A phenylalanine, the only one in its chain, sits in a loop just after a tyrosine and a proline on our target, a DUF433 domain-containing protein from Nitrospirota. Beside that greasy patch lie a second loop bearing an arginine and helices rich in charged side chains. The binder is an antibody Fv, with a heavy chain (HC) and a light chain (LC), numbered sequentially along each chain rather than by an antibody scheme. Nothing here is measured: the structures are models, and every effect on binding is a computational judgment of the modelled interface.

The target sequence is: MTEKNLLKRIVINPKIMLGKPVIKGTRLPVEIIVEKIAYGETKEGLKKDYPFLTDEDIKAALLYAAKRLAHEEVYAA

The starting design is: VH: QVQLVQSGAEVKKPGASVKVSCKASGYNFILSDISWVRQAPGQGLEWMGWIRPINGDTSYNQKLQGRVTMTTDTSTSTAYMELRSLRSDDTAVYYCARAPFGQPDIFIYWGQGTLVTVSS VL: DIVMTQSPDSLAVSLGERATINCKSSQSDDDDDGVIPLYTWYQQKPGQPPKLLIYWTKFRFSGVPDRFSGSGSGTDFTLTISSLQAEDVAVYYCQSGNSDPITFGQGTKLEIK

This is the structural model for those sequences.
Amino acid sequence: MTEKNLLKRIVINPKIMLGKPVIKGTRLPVEIIVEKIAYGETKEGLKKDYPFLTDEDIKAALLYAAKRLAHEEVYAA
Amino acid sequence: QVQLVQSGAEVKKPGASVKVSCKASGYNFILSDISWVRQAPGQGLEWMGWIRPINGDTSYNQKLQGRVTMTTDTSTSTAYMELRSLRSDDTAVYYCARAPFGQPDIFIYWGQGTLVTVSS
Amino acid sequence: DIVMTQSPDSLAVSLGERATINCKSSQSDDDDDGVIPLYTWYQQKPGQPPKLLIYWTKFRFSGVPDRFSGSGSGTDFTLTISSLQAEDVAVYYCQSGNSDPITFGQGTKLEIK
Repeated sequence: MTEKNLLKRIVINPKIMLGKPVIKGTRLPVEIIVEKIAYGETKEGLKKDYPFLTDEDIKAALLYAAKRLAHEEVYAA
Repeated sequence: QVQLVQSGAEVKKPGASVKVSCKASGYNFILSDISWVRQAPGQGLEWMGWIRPINGDTSYNQKLQGRVTMTTDTSTSTAYMELRSLRSDDTAVYYCARAPFGQPDIFIYWGQGTLVTVSS
Repeated sequence: DIVMTQSPDSLAVSLGERATINCKSSQSDDDDDGVIPLYTWYQQKPGQPPKLLIYWTKFRFSGVPDRFSGSGSGTDFTLTISSLQAEDVAVYYCQSGNSDPITFGQGTKLEIK
């Protein structure tokens, strides 16, 4: 799956979670996924709490966060 | 398997305190919030508050007038709810419920309930 | 505080028929707040704790049968059981989302006609 296709799973809509990036078709913010993983949550644990969530959604969330940080580093250099 | 096992029923007199325990298993305890909800006999549900085990943060229903304290012991994966200055209208079944981290308003798993009877 | 008002207070439905339970919040969930309101539905059988059915208005939790569905917008929300089964006899509660305090509807008792 290409990065472009994967990142299409992440949407920004001002009417959803005040414009935070979320998983498409849901109200689950990318930041919640990243934060849970940072505290040691597994993919299986995430899917228990969010049954709609797929492995591709989780990968998309992590990739989105990485791409967001890469752009900030470009401006800081 | 996610389980929340609560302490046994208690009978108390007005003015006393009660402390109910809720032992969690089957998930990473610090990656979820614990809410407490009570239900008077024949009545609906009343939210009491939540606690976040990772840092001890709490939010309490102001209707309880500061009579409630929620704590956790992460080494035993156990949440506690203490209700002080008991009144007869505190007679209820007290439930603990697990909420996903960051989503304290969704109660995905519930304990079996603890009946607290307050009588003179 | 948000007041959640359920209707009806009790409902009798024949096996295999559709059951519909309504919930109304006292505060409007403005359409500009988001696409999916944060309302939740629980089932409670006698002598048991509540069980999560539906969260974020329309998402079924794991293990909840397909006959349960949720919908709604603004202040009006609905839980539907498309084909009532005997095991669906219970009290059903709606719950506010994104509120302090969190509040519940008064409950709707569902029985077999």

In the starting model, the LC covers the target's loops around Arg27 and Phe52, while the HC meets the helical residues Glu35, Lys36, Tyr39 and Asp49. Each variant is built on the running best, initially this design, and compared with it.

We begin with LC W56L in CDR-L2, where the tryptophan rests against the target's Arg27, Leu28 and Phe52. Predicted affinity decreases. The variant cannot be placed on the target with confidence, so there are no new contacts to read. Leucine is still hydrophobic, but it probably lacks the broad, flat surface with which an indole spans both target loops.

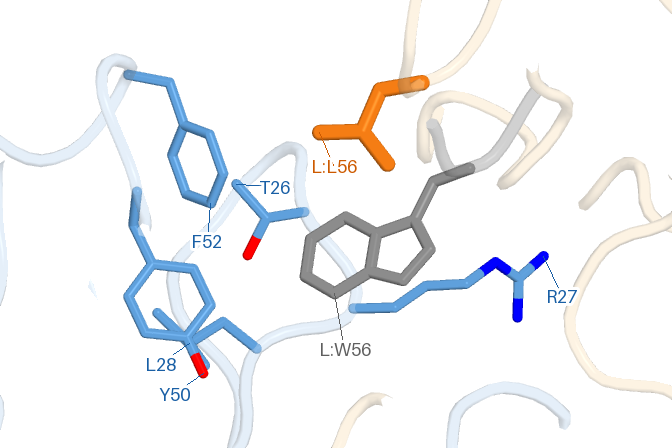
LC W56L, with the old side chain in gray, the new one in orange, and target residues including Arg27, Leu28 and Phe52 in blue. In every panel, a dashed line is a polar contact in that particular model; some don't hold up in repeat predictions, and the text doesn't count them.

LC I36H changes a CDR-L1 isoleucine that lies along the target's Thr26 and Arg27 and makes a backbone hydrogen bond to the arginine. This variant underperforms in silico, and its docking is also uncertain. Histidine has the same backbone groups, so the likelier problem is that a polar ring fits poorly where a branched aliphatic side chain holds the two loops together.

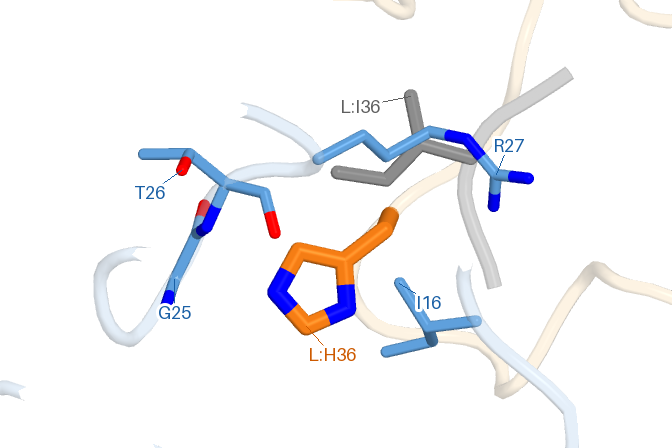
LC I36H beside target residues Ile16, Gly25, Thr26 and Arg27.

LC Y55W enlarges a framework tyrosine that contacts the target's Pro51 and Phe52. The result is a large predicted loss, with no reliable model of the complex. Aromatic character alone is evidently insufficient; the bulkier ring may crowd this loop, or the hydroxyl may be missed. The starting design remains the running best.

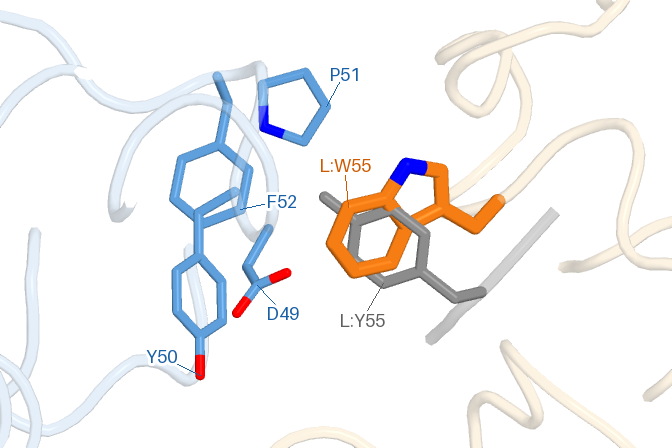
LC Y55W next to the target stretch from Asp49 to Phe52.

In CDR-H3, HC F101Q replaces a phenylalanine that leans on the target's Glu35 and Lys36. Predicted affinity is essentially unchanged, and the replacement is not kept. The glutamine hydrogen-bonds to Glu35, and HC Leu31 picks up contact with Lys36. On this charged helix, a polar interaction can plausibly make up for the loss of a ring.

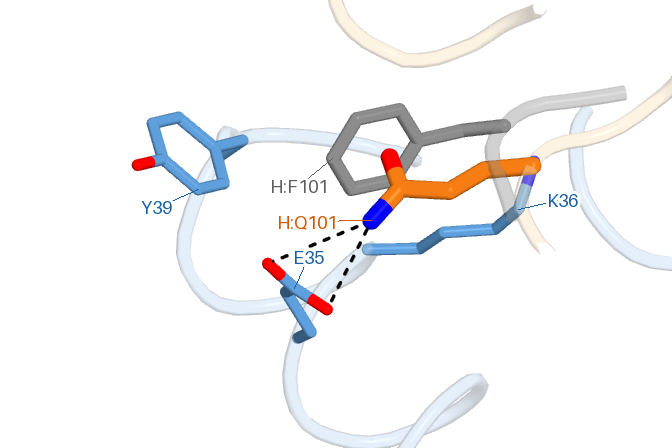
HC F101Q with target residues Glu35, Lys36 and Tyr39.

HC F101Y instead adds a hydroxyl to that same ring against Glu35 and Lys36. It is expected to enhance affinity, and it becomes the running best. The tyrosine contacts the target's Ile32 and Glu35, HC Leu31 again reaches Lys36, and LC Tyr55 loses touch with Pro51. A ring with a polar tip may suit this mix of hydrophobic and charged neighbors, although the model shows no hydrogen bond from it in this variant.

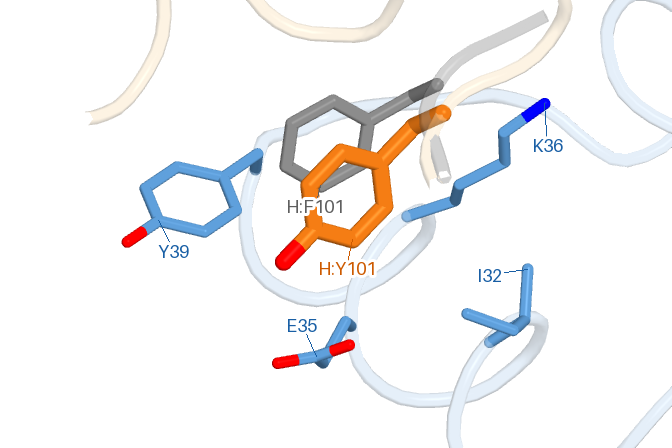
HC F101Y among target residues Ile32, Glu35, Lys36 and Tyr39.

LC D32E lengthens a CDR-L1 aspartate that forms a salt bridge with the target's Lys15 in the starting design but only grazes it in the running best. The variant is inferior by the score and is set aside. The glutamate finds no stable partner on the target. Losing so marginal a contact hardly explains the outcome, though the longer side chain might alter how this acidic loop sits.

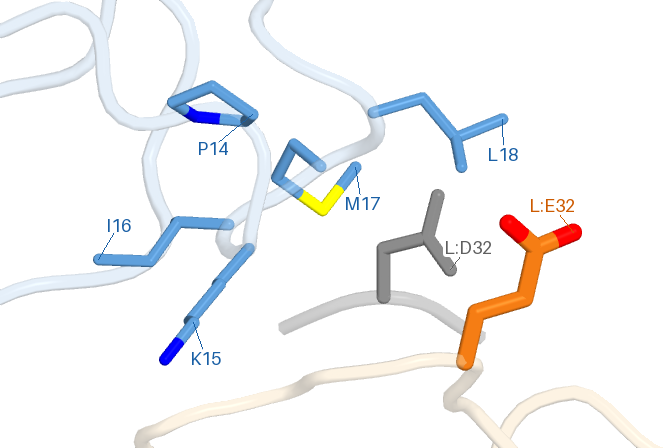
LC D32E near the target loop containing Lys15 and Ile16.

The next variant pairs HC L31E with LC D33G. The CDR-H1 leucine nestles against the target's Lys36, Tyr39 and Glu41, while the CDR-L1 aspartate contacts Ile16 and Arg27 and forms a salt bridge with the latter. Predicted affinity falls sharply, and the complex is too uncertain to interpret. A glutamate near the target's Glu41 could be repelled, and glycine removes a salt bridge while loosening the loop. Either or both could be responsible.

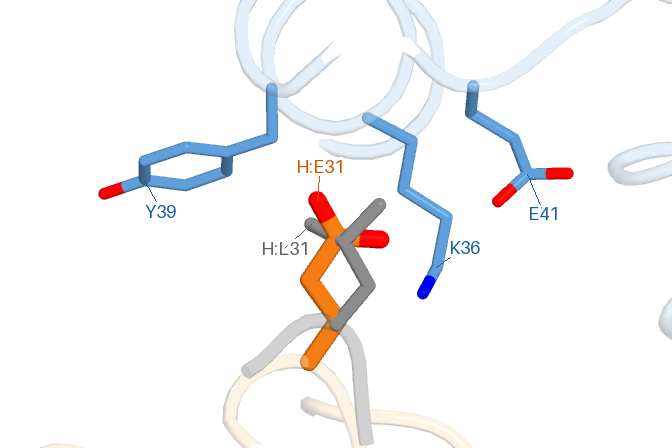
HC L31E with target residues Lys36, Tyr39 and Glu41.

LC D32N and LC S62T both alter the rim, where the aspartate brushes the target's Lys15 and the CDR-L2 serine brushes Pro51. The pair scores about level with the running best and is not carried forward. The asparagine has no persistent target contact, and the threonine only skims Lys48 and Pro51. Unless the two effects cancel, a negative charge at LC position 32 seems dispensable.

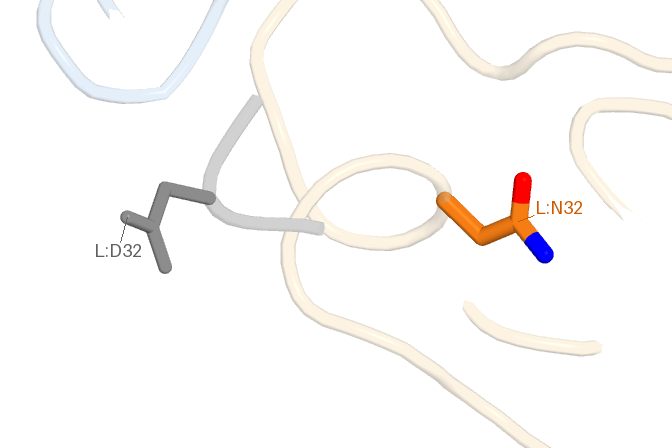
LC D32N, with the old binder laid onto the new pose and no target residue close enough to be drawn.

HC G102R puts a long, basic side chain on a CDR-H3 glycine that has only a glancing contact with the target's Ile32. This brings a predicted gain and gives us a new running best. The arginine lies across Ile32 and forms salt bridges with Glu31 and Glu35, a natural fit for an aliphatic stem ending in a positive charge. Those interactions apparently outweigh its proximity to the target's like-charged Lys20, along with the loss of HC Tyr101's contact with Ile32 and of a hydrogen bond from HC Asn28 to the backbone of Tyr39.

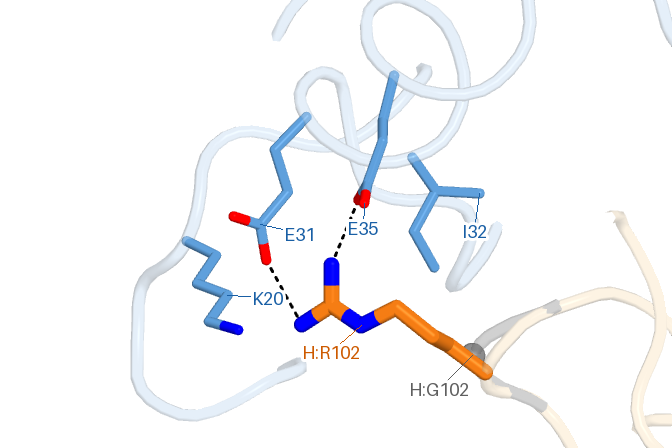
HC G102R with target residues Lys20, Glu31, Ile32 and Glu35.

HC L31F with HC R102D enlarges the leucine against the target's Lys36, Tyr39 and Glu41, and reverses the charge of the arginine that bridges Glu31 and Glu35. The combination is expected to reduce affinity greatly. The phenylalanine keeps Lys36 and Tyr39 but loses Glu41. The aspartate still touches Ile32, and now forms a salt bridge with Lys36 and a hydrogen bond to Tyr50. Elsewhere, HC Ile54 leaves Tyr39, HC Tyr101 no longer rests against Glu35, and HC Arg98 is no longer close to Lys36. Putting an acid near the target's glutamates is a plausible cause, but the phenylalanine may share the blame.

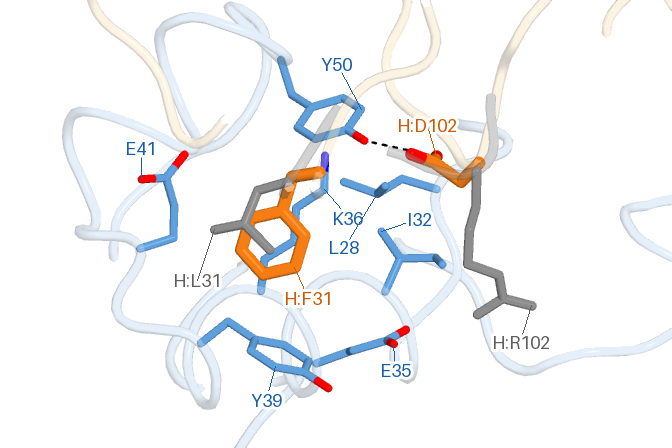
HC R102D and HC L31F amid target residues including Ile32, Glu35, Lys36, Tyr39 and Tyr50.

HC Y101F restores the original phenylalanine. In the running best, with HC Arg102 beside it, the tyrosine lies against the target's Glu35 and Lys36 and hydrogen-bonds to Glu35. The reversion makes little computed difference, so tyrosine stays. Phenylalanine keeps the packing without the hydrogen bond, HC Arg102 moves away from both Glu31 and Lys20, and LC Tyr55 loses Phe52. The earlier advantage of tyrosine thus seems to depend on context, perhaps mattering less once the arginine also engages Glu35.

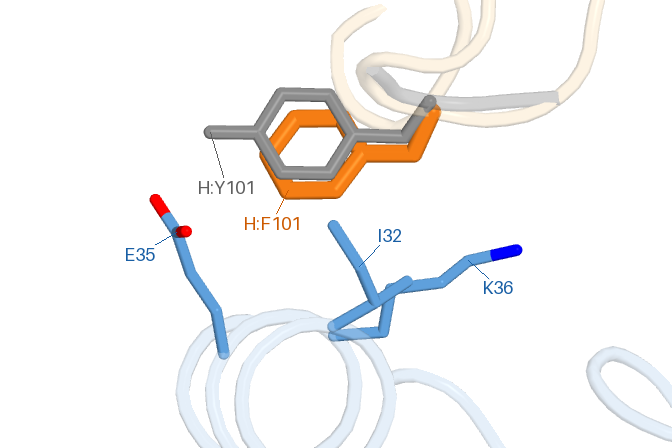
HC Y101F against target residues Ile32, Glu35 and Lys36.

LC F59Y adds a hydroxyl to a CDR-L2 phenylalanine that contacts the target's Thr26 and Phe52. Here predicted affinity drops, and the phenylalanine is retained. The tyrosine keeps Phe52 and hydrogen-bonds to the backbone of Gly25, but gives up Thr26, while LC Val35 loses a contact with Lys15. Satisfying the hydroxyl may pull the ring from a better position, so a new hydrogen bond need not mean a better interface.

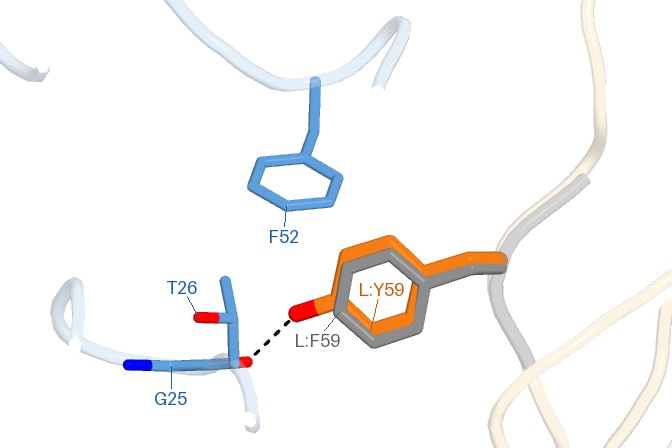
LC F59Y with target residues Gly25, Thr26 and Phe52.

HC L31N is combined with LC S62K, changing the leucine against the target's Lys36, Tyr39 and Glu41 and the serine at the edge of Pro51. By the score, this variant is far inferior. The asparagine contacts Lys36 and makes backbone-mediated hydrogen bonds with it, but abandons Tyr39 and Glu41. The new lysine passes lightly by Pro51 and the like-charged Lys48. Lost packing on the helix is a reasonable suspect, although here, as in the earlier variants at HC position 31, a second replacement clouds the attribution.

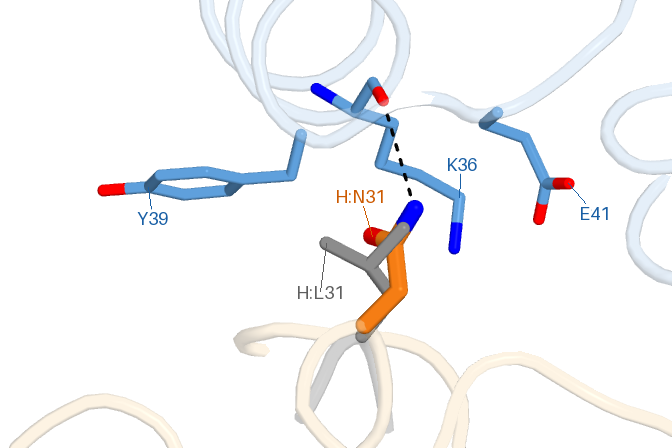
HC L31N beside target residues Lys36, Tyr39 and Glu41.

HC Q103I and HC I108H both fall in CDR-H3, where the glutamine lies against the target's Tyr50 and hydrogen-bonds to it, and the isoleucine touches Asp49. Together they underperform in silico. Each new side chain keeps its neighbor, but the hydrogen bond to Tyr50 is gone. That loss could account for the result, as could a poorer fit of histidine within the loop.

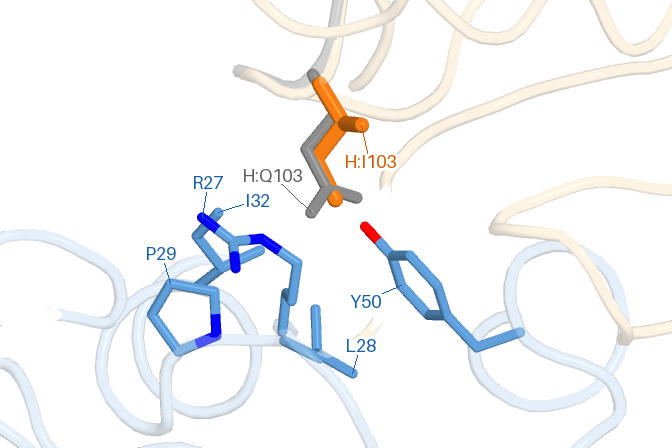
HC Q103I with target residues including Leu28, Pro29, Ile32 and Tyr50.

HC R98A truncates an arginine at the base of CDR-H3 that forms a salt bridge with the target's Asp49 while sitting close to Lys36. Predicted affinity holds steady, and the running best keeps its arginine. Alanine makes no lasting contact with the target. Possibly the attraction to the aspartate and the repulsion from the lysine roughly cancel, leaving little to lose.

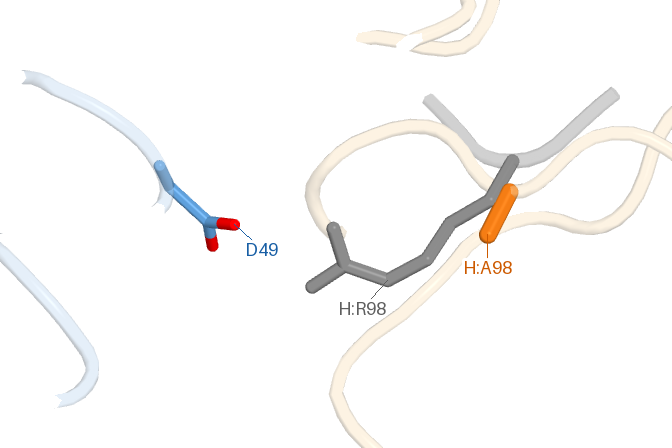
HC R98A and target residue Asp49.

HC N28R comes with LC L38D. The CDR-H1 asparagine now only brushes the target's Tyr39, and the CDR-L1 leucine rests against Arg27. The pair outperforms the running best in silico and takes its place. The new arginine grazes Tyr39 and Gly40, and the aspartate stays in contact with Arg27. Both could improve charge complementarity, with the arginine in the neighborhood of the target's Glu41 and the aspartate beside Arg27. Neither makes a salt bridge in the model, however, so the contacts leave the gain largely unexplained, and neither replacement can be credited alone.

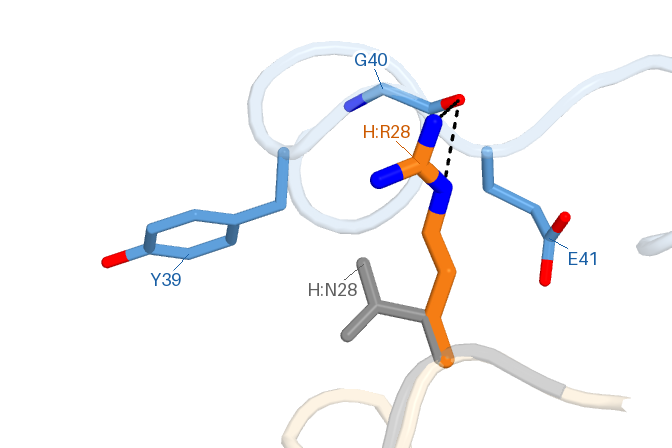
HC N28R near target residues Tyr39, Gly40 and Glu41.

That variant is the best design overall, carrying HC N28R, HC F101Y, HC G102R and LC L38D. Its interface is confidently modelled, and its predicted affinity is far above that of the start.

The final sequence is: VH: QVQLVQSGAEVKKPGASVKVSCKASGYRFILSDISWVRQAPGQGLEWMGWIRPINGDTSYNQKLQGRVTMTTDTSTSTAYMELRSLRSDDTAVYYCARAPYRQPDIFIYWGQGTLVTVSS VL: DIVMTQSPDSLAVSLGERATINCKSSQSDDDDDGVIPDYTWYQQKPGQPPKLLIYWTKFRFSGVPDRFSGSGSGTDFTLTISSLQAEDVAVYYCQSGNSDPITFGQGTKLEIK

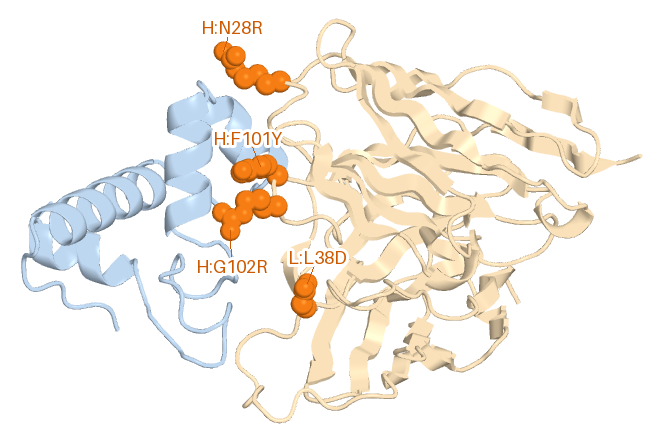
The whole final complex, with the target in pale blue, the binder in pale orange, and side chains that differ from the start as orange spheres.

For this target, the predictions favor a closely fitted hydrophobic surface over the loops around Arg27 and Phe52. The LC supplies it with Trp56 spanning both loops, Tyr55 and Phe59 against Phe52, and the branched Ile36 along Thr26 and Arg27. The smaller, bulkier or more polar substitutes tried at these positions all score worse and are best avoided.

On the helical side, the predictions favor a long, positive side chain at HC position 102, crossing the target's Ile32 to reach Glu31 and Glu35, and argue tentatively against an acid there. HC position 101 is more forgiving, with tyrosine favored in one setting and level with phenylalanine in another. On the evidence of paired replacements, it is prudent to keep HC Leu31 against the target's Tyr39, HC Gln103 bonded to Tyr50 and HC Ile108 by Asp49, and to keep LC Asp33, which can pair with Arg27. HC Arg28 and LC Asp38 are favored as a pair. The salt bridge from HC Arg98 appears optional, and extra hydrogen bonds that come at the cost of existing packing are not something the predictions reward.